# Editing a nanobody against a sigma-54 dependent response regulator

The target, from a bacterial sigma-54 dependent DNA-binding response regulator: MFQRKILIIDDEDVICKACKMVLNEQEFSCDHCLSGVEGLERVMNGSYDMLLLDMKLKDMDGMEILERVKKEKPDLYVIVITGYSTLANTVKAMKLGANDYLSKPFADHELIKAVKDLLNNDLLNKDQ

The starting binder, a 112-residue nanobody (VHH): EVQLVESGGGLVQAGGSLRLSCVASGIVGGPGYRAWYRQPPGNERDWVATITERLSASADSVKGRFTVSRDNAKNTLYLQMNSLEPEDTATYYCWDTRLFIWGQGTLVTVSS

Co-folded model of the target and the binder:
Amino acid sequence: MFQRKILIIDDEDVICKACKMVLNEQEFSCDHCLSGVEGLERVMNGSYDMLLLDMKLKDMDGMEILERVKKEKPDLYVIVITGYSTLANTVKAMKLGANDYLSKPFADHELIKAVKDLLNNDLLNKDQ
Amino acid sequence: EVQLVESGGGLVQAGGSLRLSCVASGIVGGPGYRAWYRQPPGNERDWVATITERLSASADSVKGRFTVSRDNAKNTLYLQMNSLEPEDTATYYCWDTRLFIWGQGTLVTVSS
């Protein structure tokens, strides 16, 4: 089975490391970027199956990243992760094509379930 | 083979209501990651509403009038459309956001 690749874009190093530890234990391959500009370039030039995207980044707006990624890679799963949720931000993320939305703080099992809900479904589709 | 089939469209007077259904057939996950889009005559597809396992959200233009819901046992997504206006006239499409598949669409015509 080809290992699924996840990119995490979040400027909080502790969050990135915690998410990577949890997801690596679930046998996903995880990279991270602490910068929106570098993260956008990596996701556009790489072969990722999923993007975990923080909306509040120091160097650019996460909604801009979401919009550009979904225009260029409509089949890339994007889960928006943020510590500051409002109804308006949730609506905007879903309108731009985000596949799911997680509010910080979240438990390990919530992250695992959100990721697996999207990525493990591909096994059913690709075997058909 | 996996298919999404929309139903429930038709002709309705302004102010009326319709309920659209989107049923999945074949081996698929449940209805927890689906969306409604609509395409007015001569225009592009516009987002109407999305549901995930964690939330639902709808466009400002339909907020308060349209409600999305699901029935996991029937693998069905619903769109309850109330207080319909002529501008709601469109072909309504179901989209599965995990499988990246579209239904065939169901036409809604709202007359004044």
């Amino acid at each position: 089975m080809f290992q699924r690749k996840i990119l995490i874009i979040d400027d909080e190093d502790v969050i990135c490391k915690a998410c990577k530890m949890v997801l690596n234990e679930q046998e996903f391959s995880c990279d991270h970027c602490l910068s929106g500009v570098e993260g956008l370039e990596r996701v556009m030039n790489g072969s990722y199956d999923m993007l975990l995207l923080d909306m509040k980044l120091k160097d650019m707006d996460g909604m801009e990243i979401l919009e550009r990624v979904k225009k260029e890679k409509p089949d890339l799963y994007v889960i928006v992760i943020t510590g500051y949720s409002t109804l308006a931000n949730t609506v905007k993320a879903m309108k731009l094509g985000a596949n799911d939305y997680l509010s910080k703080p979240f438990a390990d099992h919530e992250l695992i379930k959100a990721v697996k809900d999207l990525l493990n479904n591909d096994l059913l589709n690709k075997d058909q | 083979e996996v298919q999404l089939v929309e139903s429930g469209g038709g002709l309705v007077q302004a102010g009326g209501s319709l309920r659209l259904s989107c049923v999945a057939s074949g081996i698929v996950g449940g209805p927890g990651y689906r969306a409604w889009y609509r395409q007015p005559p001569g225009n592009e597809r516009d987002w109407v509403a999305t549901i995930t396992e964690r939330l639902s959200a709808s466009a400002d233009s339909v907020k308060g009038r349209f409600t999305v819901s699901r029935d996991n046992a029937k693998n069905t997504l619903y769109l309850q459309m109330n207080s319909l206006e002529p501008e709601d006239t469109a072909t309504y499409y179901c989209w599965d956001t995990r499988l990246f598949i579209w239904g065939q669409g169901t036409l809604v015509t709202v007359s004044s």

The site combines the target's helical stretches L87 to K95 and E110 to N121 with strand residues Y77 and D100 to L102 and their adjoining loops. The binder meets it through CDR1, CDR2, CDR3 and framework residues such as W47. Numbering is sequential along each chain and follows no antibody scheme.

All structures and binding effects here are computed, and none is measured. Each candidate is compared with the baseline, the best design so far.

## 1. G29Y and R54Y

The binder's G29, in CDR1, has no lasting target contact. Its R54, in CDR2, forms salt bridges with target D100 and D117 and rests on A114, near the like-charged K113. The candidate carrying G29Y and R54Y is predicted to underperform the baseline by a wide margin and has no reliable pose. Tyrosine cannot replace those salt bridges, although losing the flexible glycine may also matter.

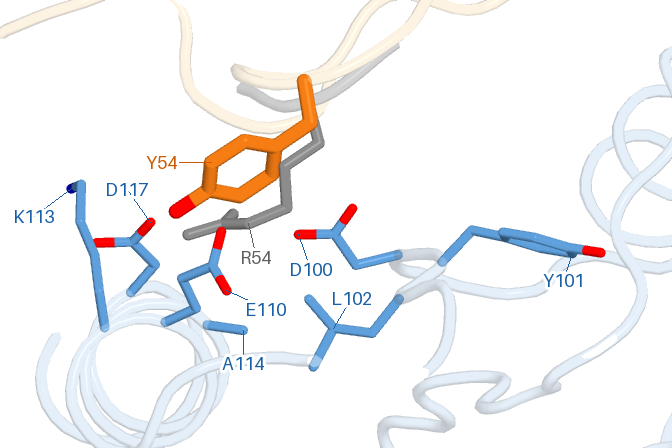
R54Y overlaid on the baseline pose near target D100, A114 and D117, with the old side chain gray, the new one orange and target residues blue. The close-ups each come from a single predicted structure, whose polar contacts are dashed; the text follows the consensus of the predictions, so the two can differ.

## 2. E53R and L55V

In the binder's CDR2, E53 grazes target D117, and L55 packs against target T90, M94 and Y101. Computationally, the binder carrying E53R and L55V binds favorably compared with the baseline, and both edits carry forward.

V55 keeps the leucine's partners, while R53 still only grazes D117. Binder A57 gains target T90, binder L99 gains target L123, and binder R54 is no longer close to target K113. Removing a negative charge beside an aspartate may help, as may a more compact hydrophobic side chain at 55, but the effects are not separated.

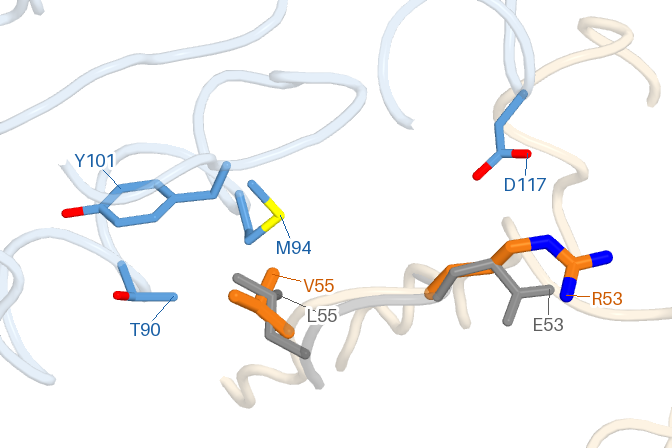
L55V and E53R with target T90, M94, Y101 and D117.

## 3. T97E and R98L

The binder's CDR3 residues T97 and R98 make backbone hydrogen bonds to target N99 and Y77, respectively, and R98 also lies against Y77 and L118. For T97E with R98L, the computed outcome is strongly negative for binding. No dependable pose emerges. Together the edits make the loop more negative, which may suit this aspartate-bearing surface poorly.

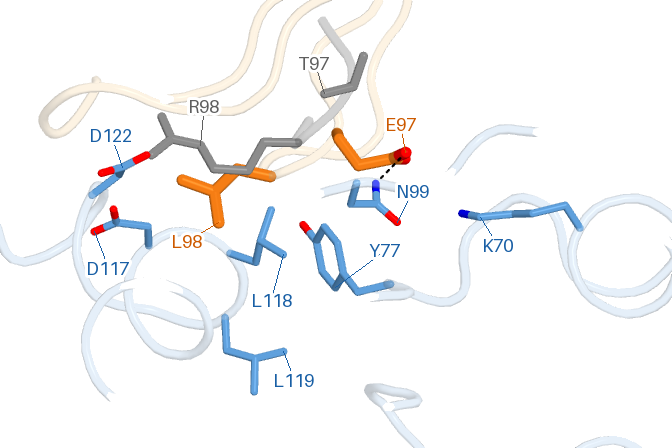
R98L and T97E near target Y77, N99 and L118.

## 4. R54H and T97F

Binder R54 bridges target D100 and D117, and binder T97 bonds through its backbone to target N99. The predicted outcome of R54H with T97F is a large loss of affinity, with the binder's placement uncertain. Histidine is shorter than arginine and mostly neutral, so it probably cannot span the aspartates. The phenylalanine's share is unknown.

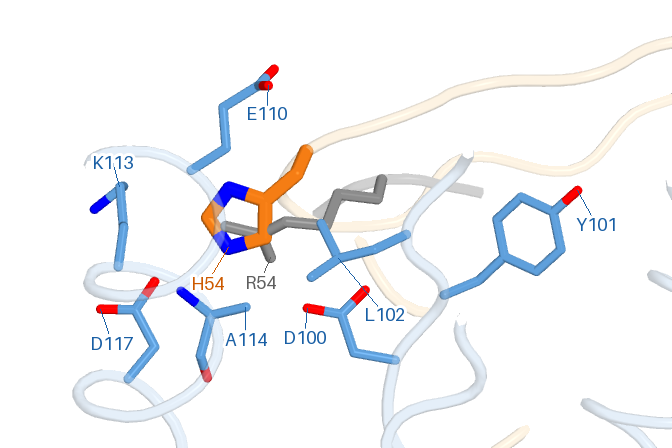
R54H near target D100, K113, A114 and D117.

## 5. R53D and F100D

Binder R53 brushes target D117, while binder F100, in CDR3, packs against target D75 and Y77. The model estimates that R53D with F100D sharply diminishes binding, and it cannot place the binder with confidence. Each edit puts a carboxylate near a target aspartate, making repulsion a plausible cause. Aromatic packing against Y77 is also given up.

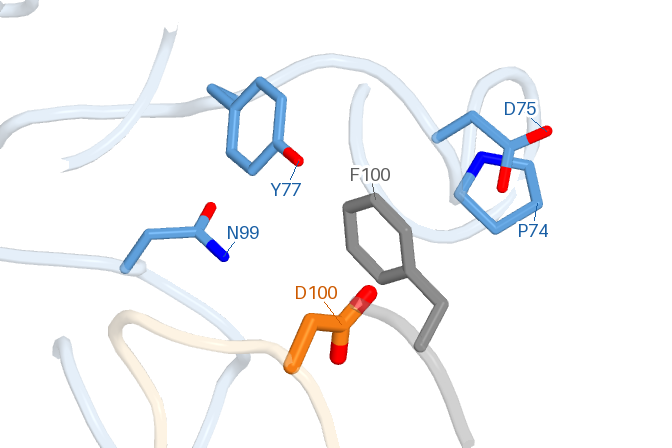
F100D near target P74, D75, Y77 and N99.

## 6. Y33R and L99Y

The binder's Y33, in CDR1, hydrogen-bonds to target D100 and D117 and packs against both and L118. Its L99, in CDR3, touches target L123. With Y33R and L99Y installed, the candidate is expected to be a far inferior binder, and its pose is unresolved. Arginine complements the aspartates in charge, but it may be a poor substitute for a flat ring. The bulkier residue at 99 could also contribute.

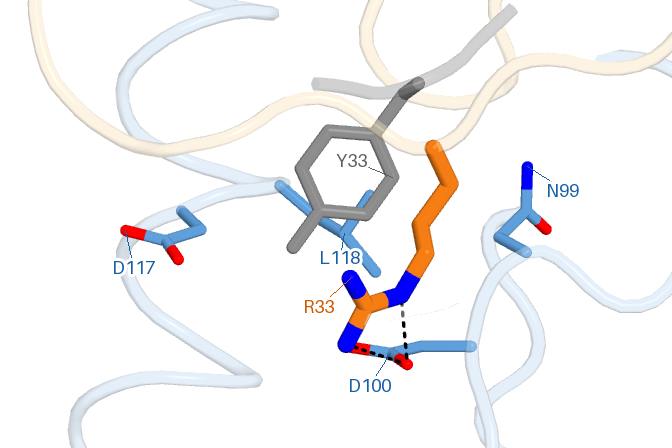
Y33R near target N99, D100, D117 and L118.

## 7. Y33N and R53I

Binder Y33 engages target D100, D117 and L118, whereas binder R53 only skims D117. The candidate carrying Y33N and R53I is predicted to fall far short of the baseline and lacks a trustworthy pose. Asparagine is polar but probably too short to reproduce the tyrosine's contacts, and isoleucine removes a positive charge near D117.

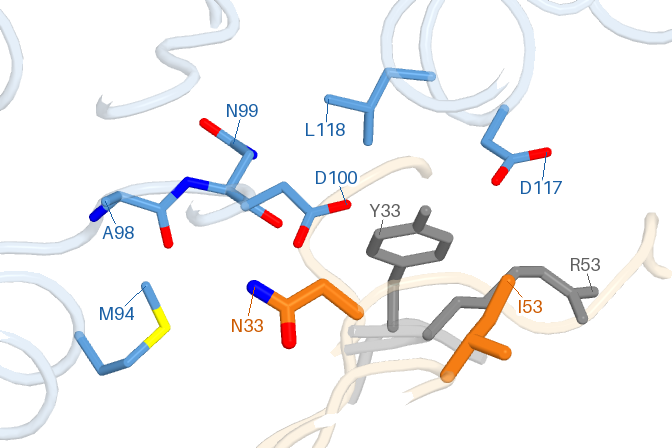
Y33N and R53I overlaid on the baseline pose near target D100, D117 and L118.

## 8. Y33F and R54Y

Binder residues Y33 and R54 share target D100 and D117, through hydrogen bonds and salt bridges, respectively. Computationally, the binder carrying Y33F and R54Y binds very unfavorably compared with the baseline. No pose is well supported. Phenylalanine keeps the ring but drops the hydroxyl, while R54Y drops the charge, so the aspartates likely lose polar partners on both counts.

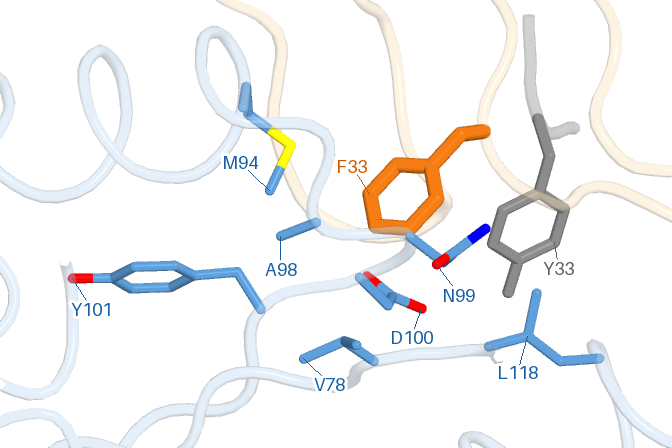
Y33F overlaid on the baseline pose near target N99, D100 and L118.

## 9. R98M and F100K

Binder R98 contacts target Y77 and L118, and binder F100 lies against target D75 and Y77. For R98M with F100K, the computed effect on binding is strongly negative, and the binding mode is uncertain. Lysine could in principle pair with D75, but that may not repay the loss of a ring and an arginine around Y77.

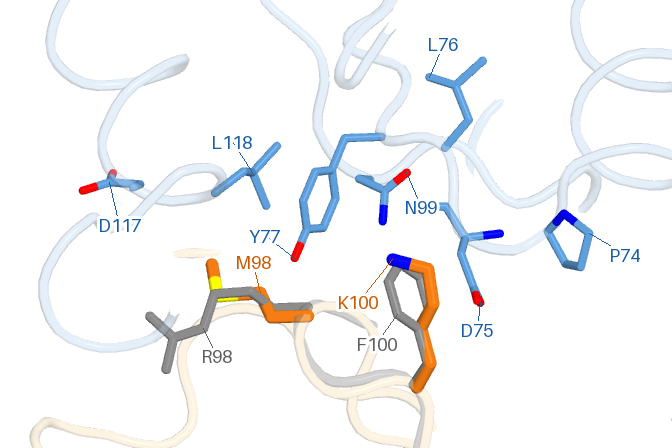
R98M and F100K overlaid on the baseline pose near target D75, Y77 and L118.

## 10. R54D and V55R

Binder R54 pairs with target D100 and D117, and neighboring V55 sits on target T90, M94 and Y101. The prediction for R54D with V55R is a steep loss of affinity, without a credible pose. Both edits appear mismatched: one brings negative charge to the aspartates, and the other brings a long, charged side chain to a largely nonpolar patch.

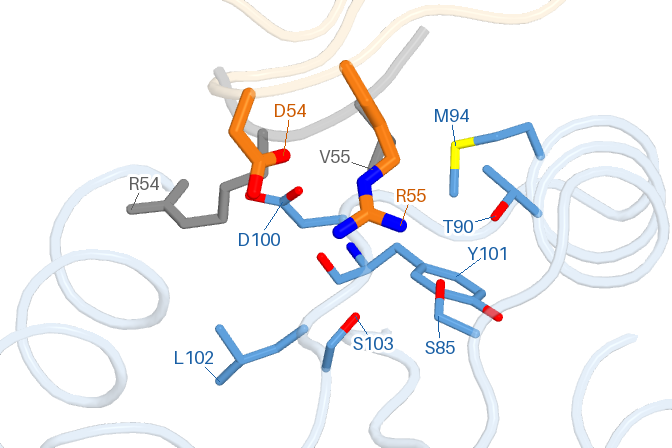
R54D and V55R overlaid on the baseline pose near target T90, M94, D100 and Y101.

## 11. R98I and F100W

The binder's R98 and F100 both rest on target Y77, with R98 also reaching L118 and F100 reaching D75. The model estimates that R98I with F100W greatly weakens binding and leaves the pose undetermined. Tryptophan preserves aromatic character but may be too large here, and the loss of the arginine may add to the cost.

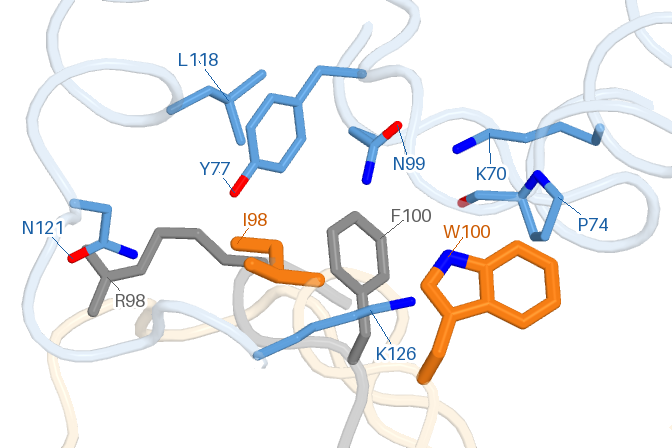
R98I and F100W near target P74, Y77, L118 and N121.

## 12. A57M and L99Q

Binder A57, in CDR2, nestles against target T90, V91 and M94, while binder L99 touches target L123. With A57M and L99Q installed, the candidate is expected to be a much poorer binder, and no convincing pose is found. Methionine may crowd a helix face that alanine already reaches, and glutamine makes a hydrophobic contact polar.

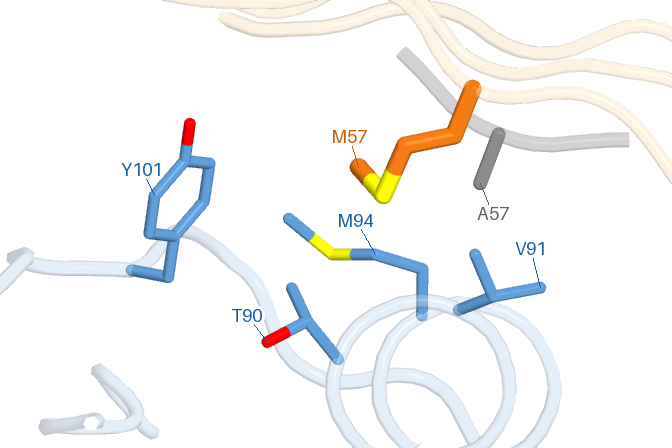
A57M with target T90, V91, M94 and Y101.

## 13. R53I and V55N

Binder R53 sits at the edge of target D117, and binder V55 covers target T90, M94 and Y101. The candidate carrying R53I and V55N is predicted to underperform the baseline badly, with no settled placement. Asparagine resembles valine in size, so its polarity is a likely problem against M94 and Y101. The charge lost at 53 may also count.

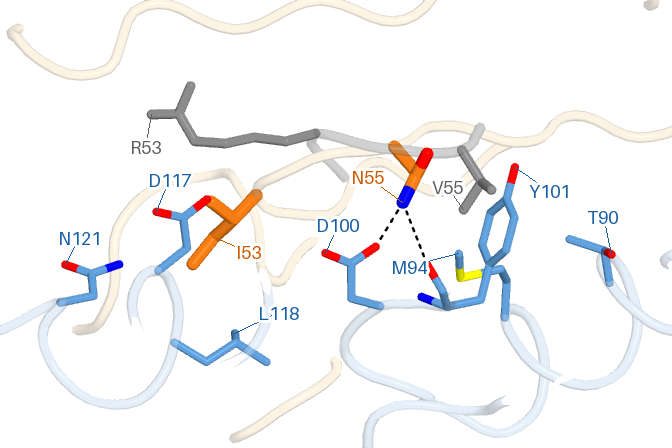
V55N and R53I near target T90, M94, Y101 and D117.

## 14. R98Y and F100V

Binder R98 lies along target Y77 and L118, and binder F100 meets target D75 and Y77. Computationally, the binder carrying R98Y and F100V binds far less favorably than the baseline, and its pose is unreliable. Valine probably covers too little of Y77, and a ring introduced at 98 does not appear to compensate.

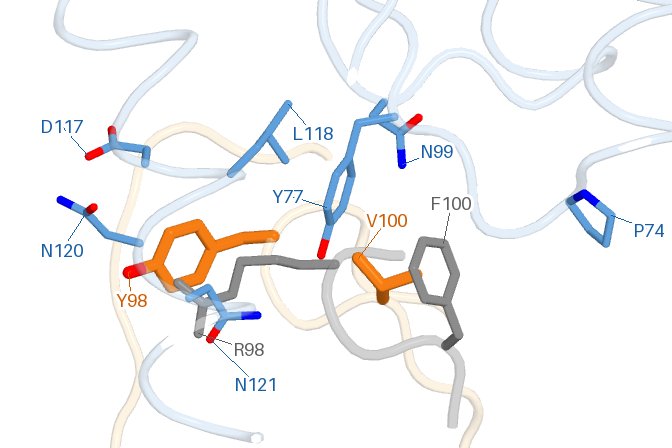
R98Y and F100V near target P74, Y77 and L118.

## 15. R53K and S58R

In the binder's CDR2, R53 and S58 make only marginal contact with target D117 and V91, respectively. For R53K with S58R, the computed outcome is positive for binding, and both edits enter the baseline.

K53 packs against D117 and forms a salt bridge with it, while R58 remains marginal. Binder K53 and R54 are now both near the like-charged target K113, and binder Y33 loses its hydrogen bond to D117. The new salt bridge plausibly outweighs these costs, though the lysine is not tested alone.

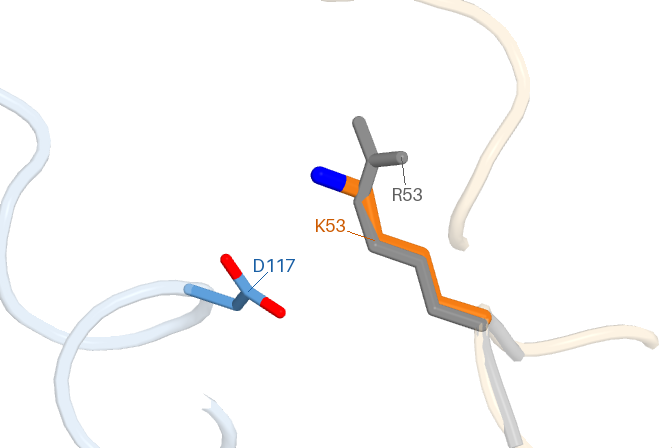
R53K beside target D117.

## 16. R98I and L99I

In this baseline, binder R98 packs against target Y77, L118 and N121, bonds through its backbone to Y77, and hydrogen-bonds to the backbone of N120. Binder L99 touches target L124. The predicted outcome of R98I with L99I is a loss of affinity.

I98 retains the packing and the backbone bond but loses the link to N120, and I99 only grazes target N125. Either loss could explain the decline. Arginine at 98 is thus not essential for a pose, which suggests that F100W contributes to the larger drop in candidate 11, although the baselines differ.

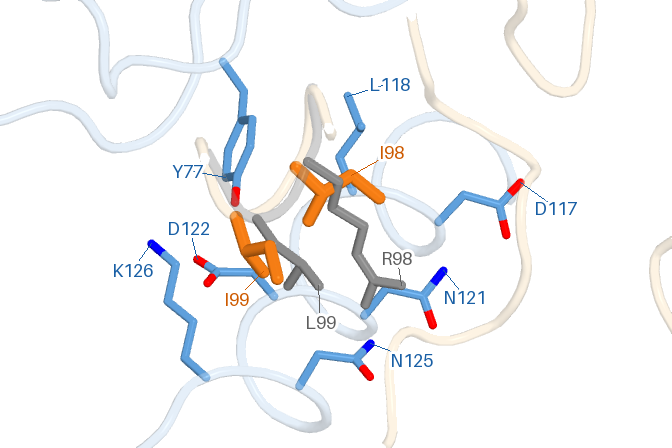
R98I and L99I with target Y77, L118, N121 and N125.

## 17. R58V and T97L

Binder R58 just brushes target V91, and binder T97 makes a backbone hydrogen bond to target N99. The model estimates that R58V with T97L boosts binding, and both edits carry forward.

L97 keeps the backbone bond and adds packing against N99, while V58 still only brushes V91. The extra packing is the most visible explanation, though an effect of position 58 cannot be excluded. Leucine may fit where the charged glutamate and rigid phenylalanine do not, but those were paired with other edits.

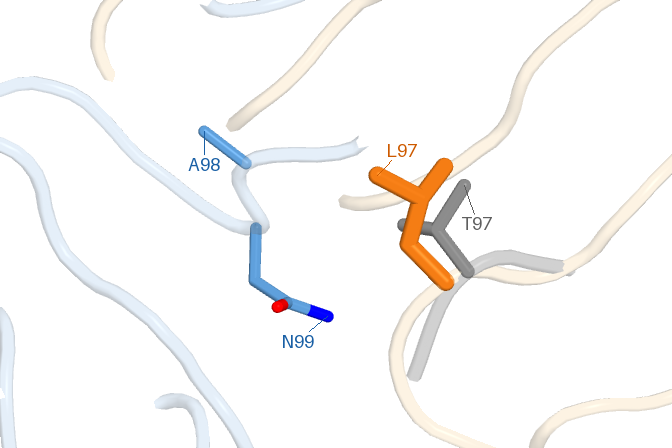
T97L with target A98 and N99.

## 18. R54H and R98A

Binder R54 holds its salt bridges to target D100 and D117, and binder R98 bonds to target Y77 and rests on L118. With R54H and R98A installed, the candidate is expected to be a markedly inferior binder and has no dependable pose. Histidine probably forfeits the salt bridges, while alanine offers little surface to L118.

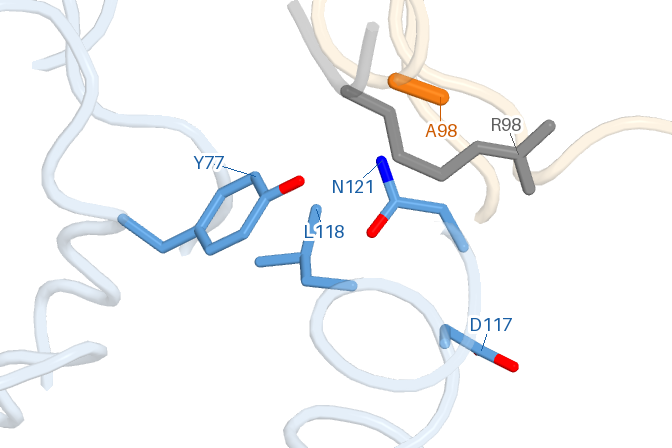
R98A overlaid on the baseline pose near target Y77, L118 and N121.

## What the target wants from a binder

The best design is candidate 17: EVQLVESGGGLVQAGGSLRLSCVASGIVGGPGYRAWYRQPPGNERDWVATITKRVSAVADSVKGRFTVSRDNAKNTLYLQMNSLEPEDTATYYCWDLRLFIWGQGTLVTVSS

It differs from the start by E53K, L55V, S58V and T97L, is predicted to bind far better, and has a confidently modelled interface.

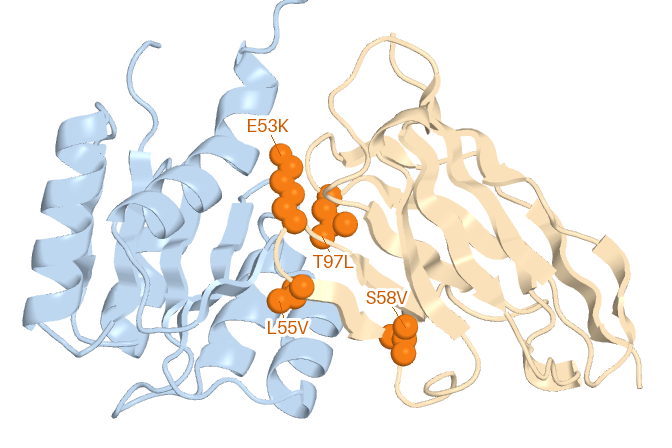
The final complex, with the target pale blue, the binder pale orange and side chains that differ from the start as orange spheres.

At target D100 and D117, the predictions favor positive charge and hydrogen-bonding groups on the binder: arginine at 54, lysine at 53, tyrosine at 33 and threonine at 52. Every candidate replacing Y33 or R54 loses its reliable pose.

On the target's T90, V91, M94 and Y101 patch, they favor compact nonpolar residues at binder positions 55 and 57, alongside the unedited W47 and T50. Position 58 makes little contact and accommodates serine, arginine or valine.

In CDR3, they favor leucine at 97 against target N99, arginine at 98 against target Y77 and L118, and phenylalanine at 100 against target D75 and Y77. Keeping leucine at 99 is also favored, although it has no steady contact in the final complex.

The predictions disfavor acidic residues near the target's aspartates, polar or charged residues at binder position 55, added bulk at 57, and the tested replacements for F100. Because every candidate carries two edits, these preferences for individual positions remain inferences.